# Reshaping a helical minibinder against a lactoylglutathione lyase family enzyme

The surface the binder covers is a greasy, strongly aromatic patch built from loops, short stretches of strand and a helix, with exposed backbone and a few acidic side chains among the rings. It belongs to a catechol 2,3-dioxygenase-like lactoylglutathione lyase family enzyme from Promicromonosporaceae, and the sequence used may be one domain of it. Both the structures and the binding effects described here are computed, and they could be wrong.

Target sequence: MVKVRRVLPTFAANDIDAARAFYEDTLGLSVSALDEGAGLVLDLGDGAAVFIYQKDDHVPAPFTVMHLTVEDVDQVVDELAAKGVPFQHYEGFDQDEKGIVRGFMEGGDGAWFTDPDGNIIGLADGAGMEAFLENPGG

Starting binder, 66 residues: SSEERYQEFIKFIQELYKEVGKTGDLGAFGYAFQLVSEDKELTYEQKQQLNIILEVFMFKSIAAMQ

On the target, Val59 to Thr64 form a loop at one end of the patch, Tyr90 to Phe93 form another, and Trp112 and Ile120 lie on strands. Phe104, Met105 and Phe132 make a further greasy area. The binder meets all this mainly with its helix 3. Its Tyr44, Gln48 and Asn51 sit on target Pro62, Ile52 and Ile53 on Tyr90, Val56 on Phe93 and Trp112, and Phe59 on Phe104 and Phe132. Polar contacts are fewer: binder Glu55 hydrogen-bonds to Thr64 and His67, and Gln14, on helix 1, to the backbone of Gly92. The starting design is the first current lead.

## Lys60 to Arg

For the Lys60 to Arg mutant, the predicted binding affinity holds steady, and the current lead stays in place. In the lead, Lys60 lies against target Phe104 near the end of helix 3. The arginine instead forms a salt bridge with target Asp94 and a hydrogen bond to the backbone of Arg102. Both side chains are long and positively charged, so one set of contacts probably just replaces another of similar worth.

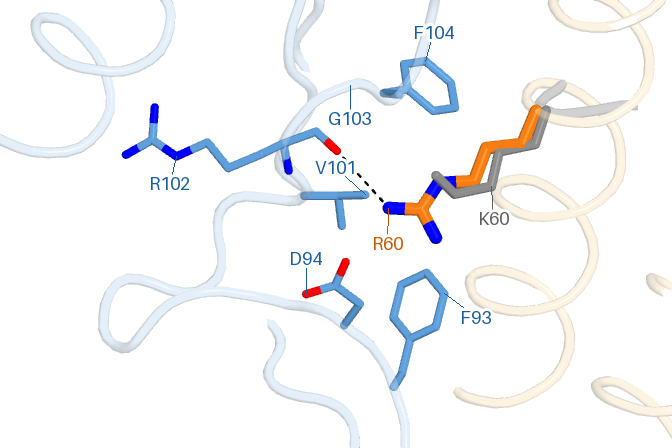
Close-up of Lys60 to Arg, with the old side chain in gray, the new one in orange and the target's residues in blue, including Phe93, Asp94, Arg102 and Phe104. Each close-up shows one of several predicted models, with close polar atoms joined by dashes; the description keeps to bonds found in a majority of the models.

## Val56 to Asn

The complex formed by the target and the binder bearing Val56 to Asn is predicted to be looser than with the current lead, which is kept. Val56 sits mid-interface on helix 3, against target Phe93 and Trp112. The model gives no reliable placement for the asparagine, so its contacts are unknown. A likely reason is polarity: an amide is a poor substitute for a greasy side chain between two aromatic rings.

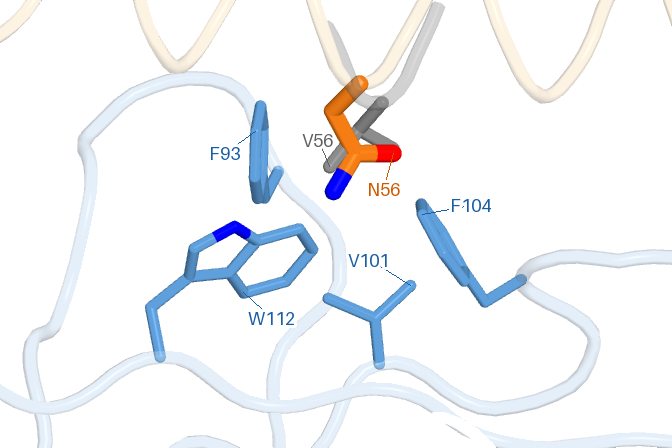
Close-up of Val56 to Asn, with target residues Phe93, Val101, Phe104 and Trp112.

## Glu55 to Pro

Assuming the binder acquires Glu55 to Pro, the complex with the target is predicted to be less stable, and the lead does not change. Glu55 is the helix 3 residue that hydrogen-bonds to target Thr64 and His67. Proline has no side chain group that can do this, and it also tends to disrupt a helix when placed within one. Either effect could explain the loss; the mutant's structure is too uncertain to choose between them.

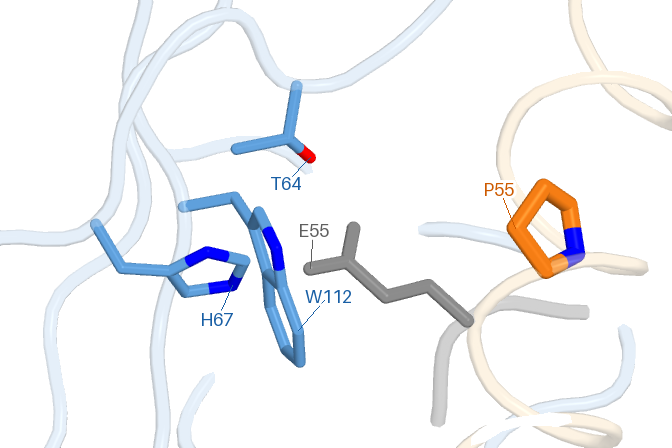
Close-up of Glu55 to Pro, with target residues Thr64, His67 and Trp112.

## Gln14 to Leu with Lys47 to Met

Following Gln14 to Leu and Lys47 to Met, this binder is predicted to bind the target as tightly as the current lead, which is retained. Gln14 hydrogen-bonds to the backbone of target Gly92, and leucine keeps only a slight contact there. Lys47, at the other end of the interface, goes from grazing target Pro62 to resting firmly against it as methionine. A lost polar contact and a gained greasy one may cancel out, but the two mutations are not tested apart.

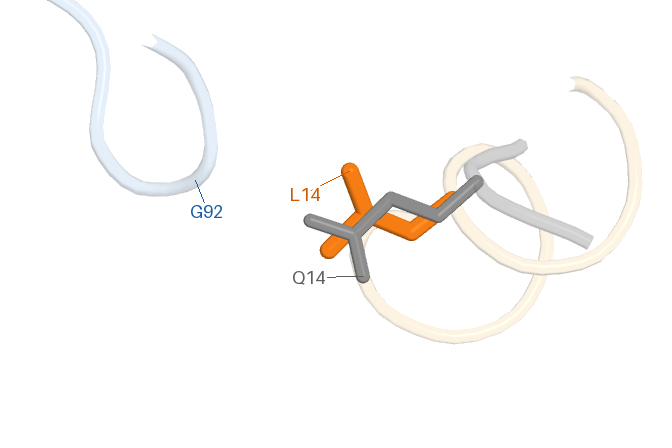
Close-up of Gln14 to Leu, with target residue Gly92.

## Asn51 to Leu

For the Asn51 to Leu mutant, the predicted binding affinity holds steady, so the lead remains. Asn51 lies against target Pro62, and leucine does the same. Neighbouring Ile52 picks up contacts with target Phe63 and Thr64. The added greasy contact brings no predicted gain, which suggests that this position tolerates a change in polarity.

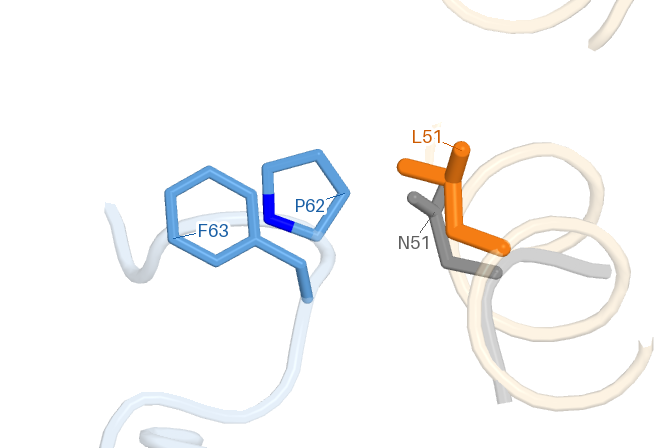
Close-up of Asn51 to Leu, with target residues Pro62 and Phe63.

## Ile52 to Trp with Glu55 to Tyr

The complex formed by the target and the binder bearing Ile52 to Trp and Glu55 to Tyr is predicted to be far looser than with the current lead, which stands. Ile52 sits among target Tyr90, Trp112 and Ile120, while Glu55 holds Thr64 and His67. The mutant's structure is not dependable, so the new contacts cannot be read. Tryptophan is much bulkier than isoleucine and may not fit, and tyrosine lacks glutamate's negative charge. How the damage divides between them is unknown.

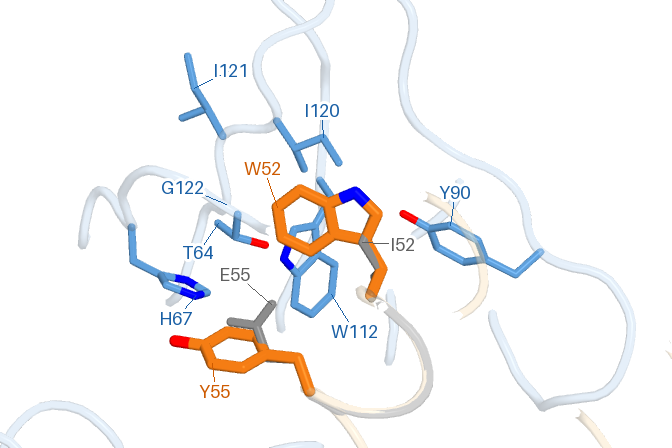
Close-up of Ile52 to Trp and Glu55 to Tyr, laid onto the earlier design's pose, with target residues including Thr64, His67, Tyr90, Trp112 and Ile120.

## Glu55 to Ser

Assuming the binder acquires Glu55 to Ser, the complex with the target is predicted to be less stable, and the lead is unchanged. Serine is polar and can hydrogen-bond, but it is shorter than glutamate and uncharged. It probably cannot replace the contacts with target Thr64 and His67, although its modelled position is too unsure to confirm this.

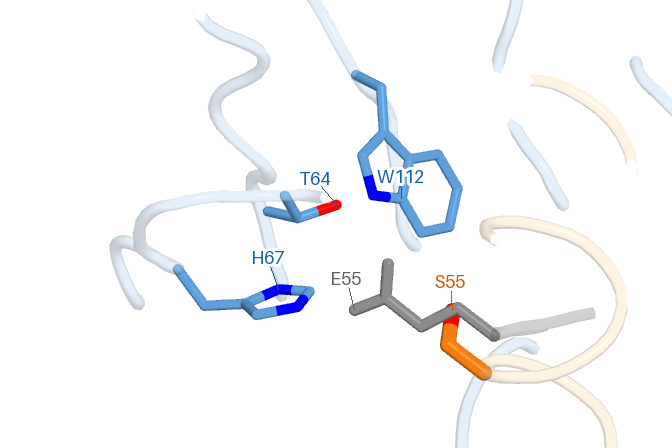
Close-up of Glu55 to Ser, with target residues Thr64, His67 and Trp112.

## Gln48 to Glu

Following Gln48 to Glu, this binder is predicted to bind the target more tightly, and it becomes the current lead. The side chains are almost the same size, and both lie against target Pro62 and Ile120. What changes at the position is the charge, now negative. Nearby, Ile52 gains contact with target Phe63 while Asn51 loses its contact with Pro62. These small shifts do not clearly explain the improvement.

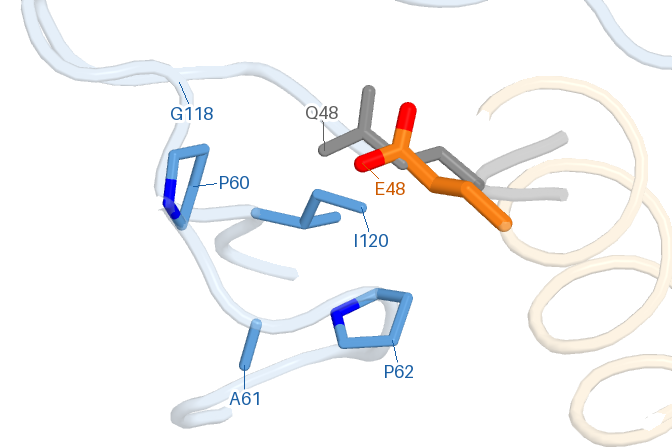
Close-up of Gln48 to Glu, with target residues Pro60, Ala61, Pro62, Gly118 and Ile120.

## Ile53 to Met

For the Ile53 to Met mutant, the predicted binding affinity improves, making this the new lead. Ile53 touches target Tyr90 and Phe93; methionine keeps Phe93 and exchanges Tyr90 for Gly92. On helix 1, Tyr6 now hydrogen-bonds to target Glu91 in place of Gln7. Methionine is greasy like isoleucine but unbranched and more flexible, so it may settle more easily against this loop.

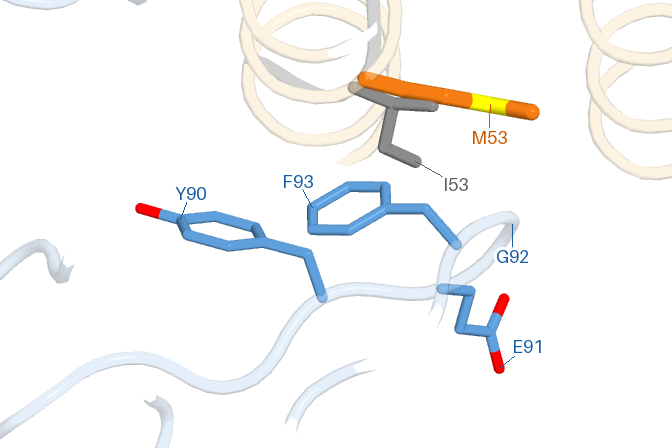
Close-up of Ile53 to Met, with target residues Tyr90, Glu91, Gly92 and Phe93.

## Ala63 to Leu

The complex formed by the target and the binder bearing Ala63 to Leu is predicted to be looser than with the current lead, which is kept. Ala63, near the end of helix 3, touches target Met105 and Glu106. Leucine keeps Met105 but loses Glu106, and Ile52 loses Phe63 farther along. The larger side chain is probably too big for a space that alanine fills.

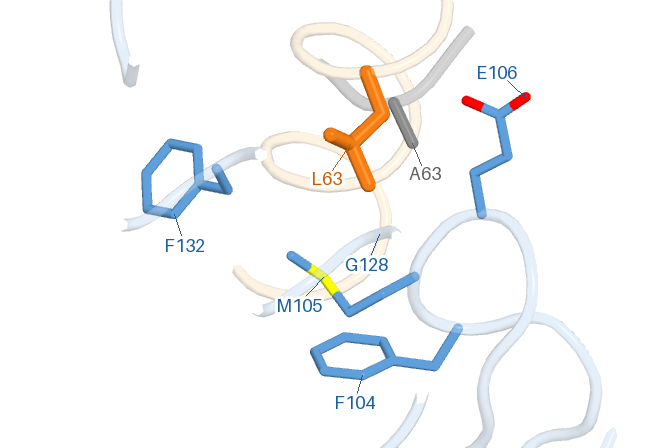
Close-up of Ala63 to Leu, with target residues Phe104, Met105, Glu106, Gly128 and Phe132.

## Gln49 to Asn

Assuming the binder acquires Gln49 to Asn, the complex with the target is predicted to be more stable, and this mutant takes over as the lead. Asparagine carries the same amide on a shorter side chain, and it keeps every contact of its predecessor: target Tyr90, Glu91 and a hydrogen bond to the backbone of Glu91. The gain appears next door, where Glu48 now hydrogen-bonds to target Tyr90. The shorter side chain may make room for that, though Ile52 gives up Phe63 and Ile120.

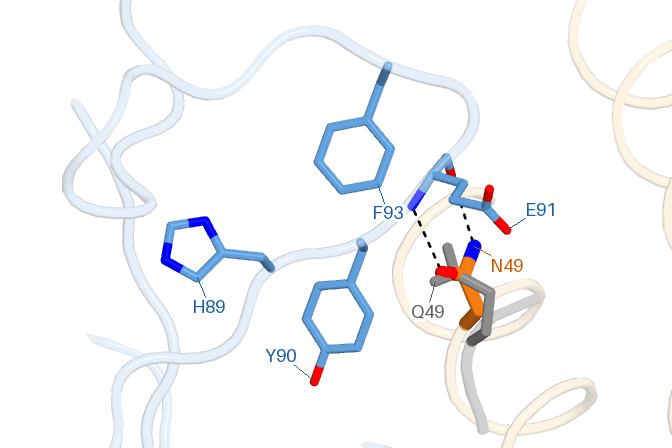
Close-up of Gln49 to Asn, with target residues His89, Tyr90, Glu91 and Phe93.

## Ile52 to Ala with Gln66 to Tyr

Following Ile52 to Ala and Gln66 to Tyr, this binder is predicted to bind the target much less tightly, so the lead holds. Alanine still reaches target Tyr90 and adds Phe93, but it loses Trp112. At the binder's tail, Tyr66 gains contacts with Phe132, Gly137 and Gly138 and a hydrogen bond to the backbone of Asn135. Those additions do not rescue the mutant. The likeliest weakness is the space left by the smaller alanine, but the pair was tested only together.

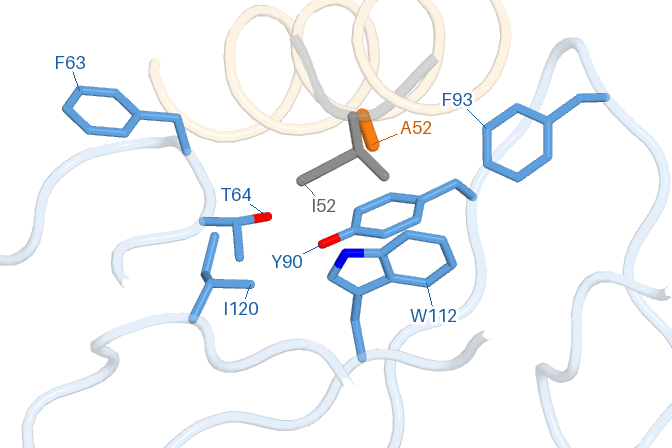
Close-up of Ile52 to Ala, with target residues Phe63, Thr64, Tyr90, Phe93, Trp112 and Ile120.

## Tyr44 to Glu

For the Tyr44 to Glu mutant, the predicted binding affinity holds steady, and the lead stays. Tyr44, early in helix 3, hydrogen-bonds to the backbone of target Pro60 and rests on Pro60 and Pro62. Glutamate keeps only a faint touch on Pro62. Losing so much contact at no predicted cost suggests that the tyrosine contributes little here.

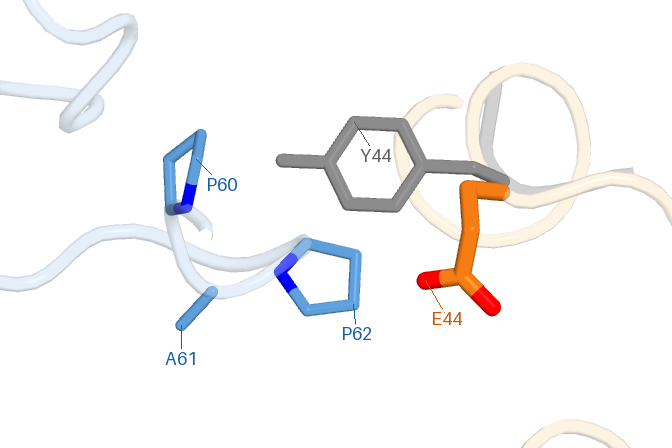
Close-up of Tyr44 to Glu, with target residues Pro60, Ala61 and Pro62.

## Tyr6 to Lys with Val56 to Asp

The complex formed by the target and the binder bearing Tyr6 to Lys and Val56 to Asp is predicted to be looser than with the current lead, which is retained. Lys6 exchanges tyrosine's hydrogen bond with target Glu91 for a salt bridge. Val56, which touches Phe93, Phe104 and Trp112 in the lead, keeps only Phe93 as aspartate. A charged group among aromatic rings is the likelier fault, in line with the asparagine result, but this pair does not isolate it.

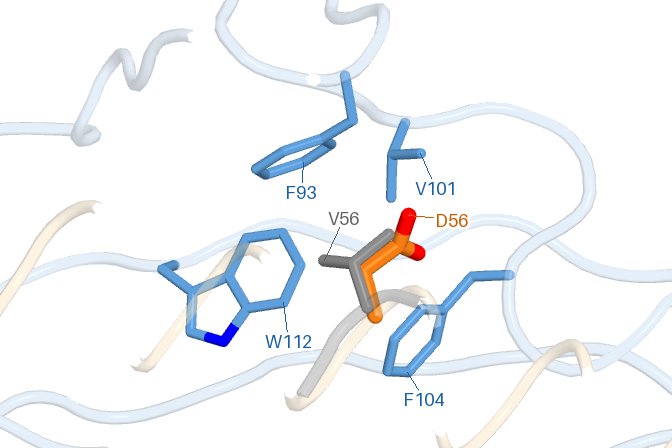
Close-up of Val56 to Asp, with target residues Phe93, Val101, Phe104 and Trp112.

## Asn51 to Tyr

Assuming the binder acquires Asn51 to Tyr, the complex with the target is predicted to be as stable as before, and the lead does not move. In this lead, Asn51 hydrogen-bonds to the backbone of target Pro62; tyrosine rests against the proline instead. As with leucine, a polar contact and a greasy one seem to be worth about the same here.

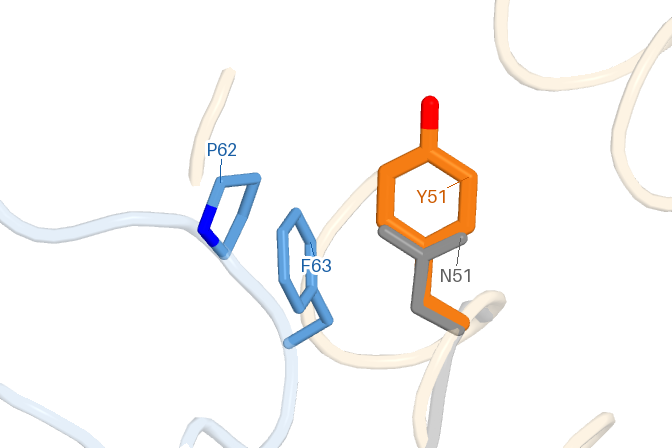
Close-up of Asn51 to Tyr, with target residues Pro62 and Phe63.

## Tyr6 to Phe with Glu45 to Lys

Following Tyr6 to Phe and Glu45 to Lys, this binder is predicted to bind the target more tightly, and it becomes the lead. Phe6 loses tyrosine's hydrogen bond to target Glu91 but stays against that residue. Gln7 now hydrogen-bonds to Glu91, and Ile10 also rests on it. Lys45 replaces a residue with no steady target contact and only grazes Gln88. The rearranged contacts around Glu91 may help, but the credit cannot be divided between the two mutations.

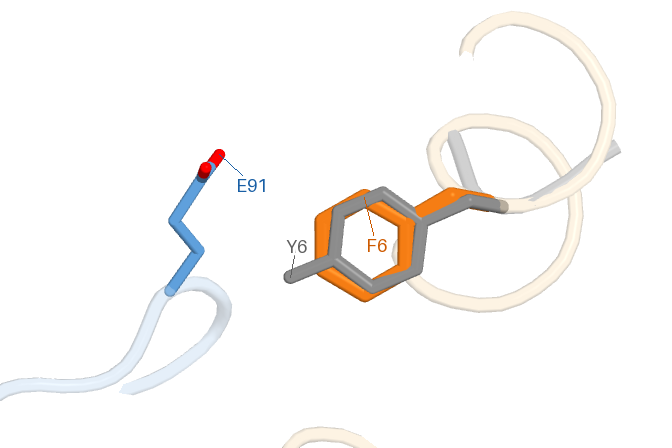
Close-up of Tyr6 to Phe, with target residue Glu91.

## The best design

The last mutant is the overall best, and it is predicted to bind far more tightly than the starting design. It carries five mutations: Tyr6 to Phe, Glu45 to Lys, Gln48 to Glu, Gln49 to Asn and Ile53 to Met.

Final binder: SSEERFQEFIKFIQELYKEVGKTGDLGAFGYAFQLVSEDKELTYKQKENLNIMLEVFMFKSIAAMQ

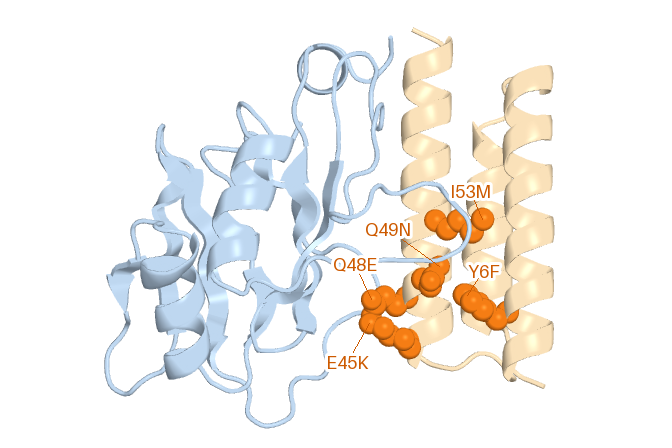
The whole final complex, with the target in pale blue, the binder in pale orange and the side chains that differ from the start as orange spheres.

## What this target wants from a binder

The predictions favor a helix that sets greasy side chains against the target's aromatic patch and places a few polar groups precisely. Position 56 calls for a modest greasy residue such as valine, facing Phe93, Phe104 and Trp112. Asparagine is predicted to weaken binding there, and aspartate does no better in a paired test. Position 52 seems to want isoleucine, since the mutants with bulkier tryptophan and smaller alanine both fare far worse, though each carried a second mutation. Position 53 favors flexible methionine over isoleucine, against Gly92 and Phe93.

Position 55 should stay glutamate, to reach Thr64 and His67. Proline and serine are both predicted to cost binding, and tyrosine appears only in a pair that fails badly. Glutamate at 48 and asparagine at 49 are favored beside Tyr90, and position 63 should stay as small as alanine. Phenylalanine at 6 and lysine at 45 are favored only as a pair.

Other positions look forgiving. Position 44 accepts tyrosine or glutamate, 51 accepts asparagine, leucine or tyrosine, and 60 accepts lysine or arginine. The main things to avoid are polar groups at position 56 and changes of size at the tightly fitted positions. Extra contacts alone are also a poor guide, because several mutants gain them without any predicted improvement.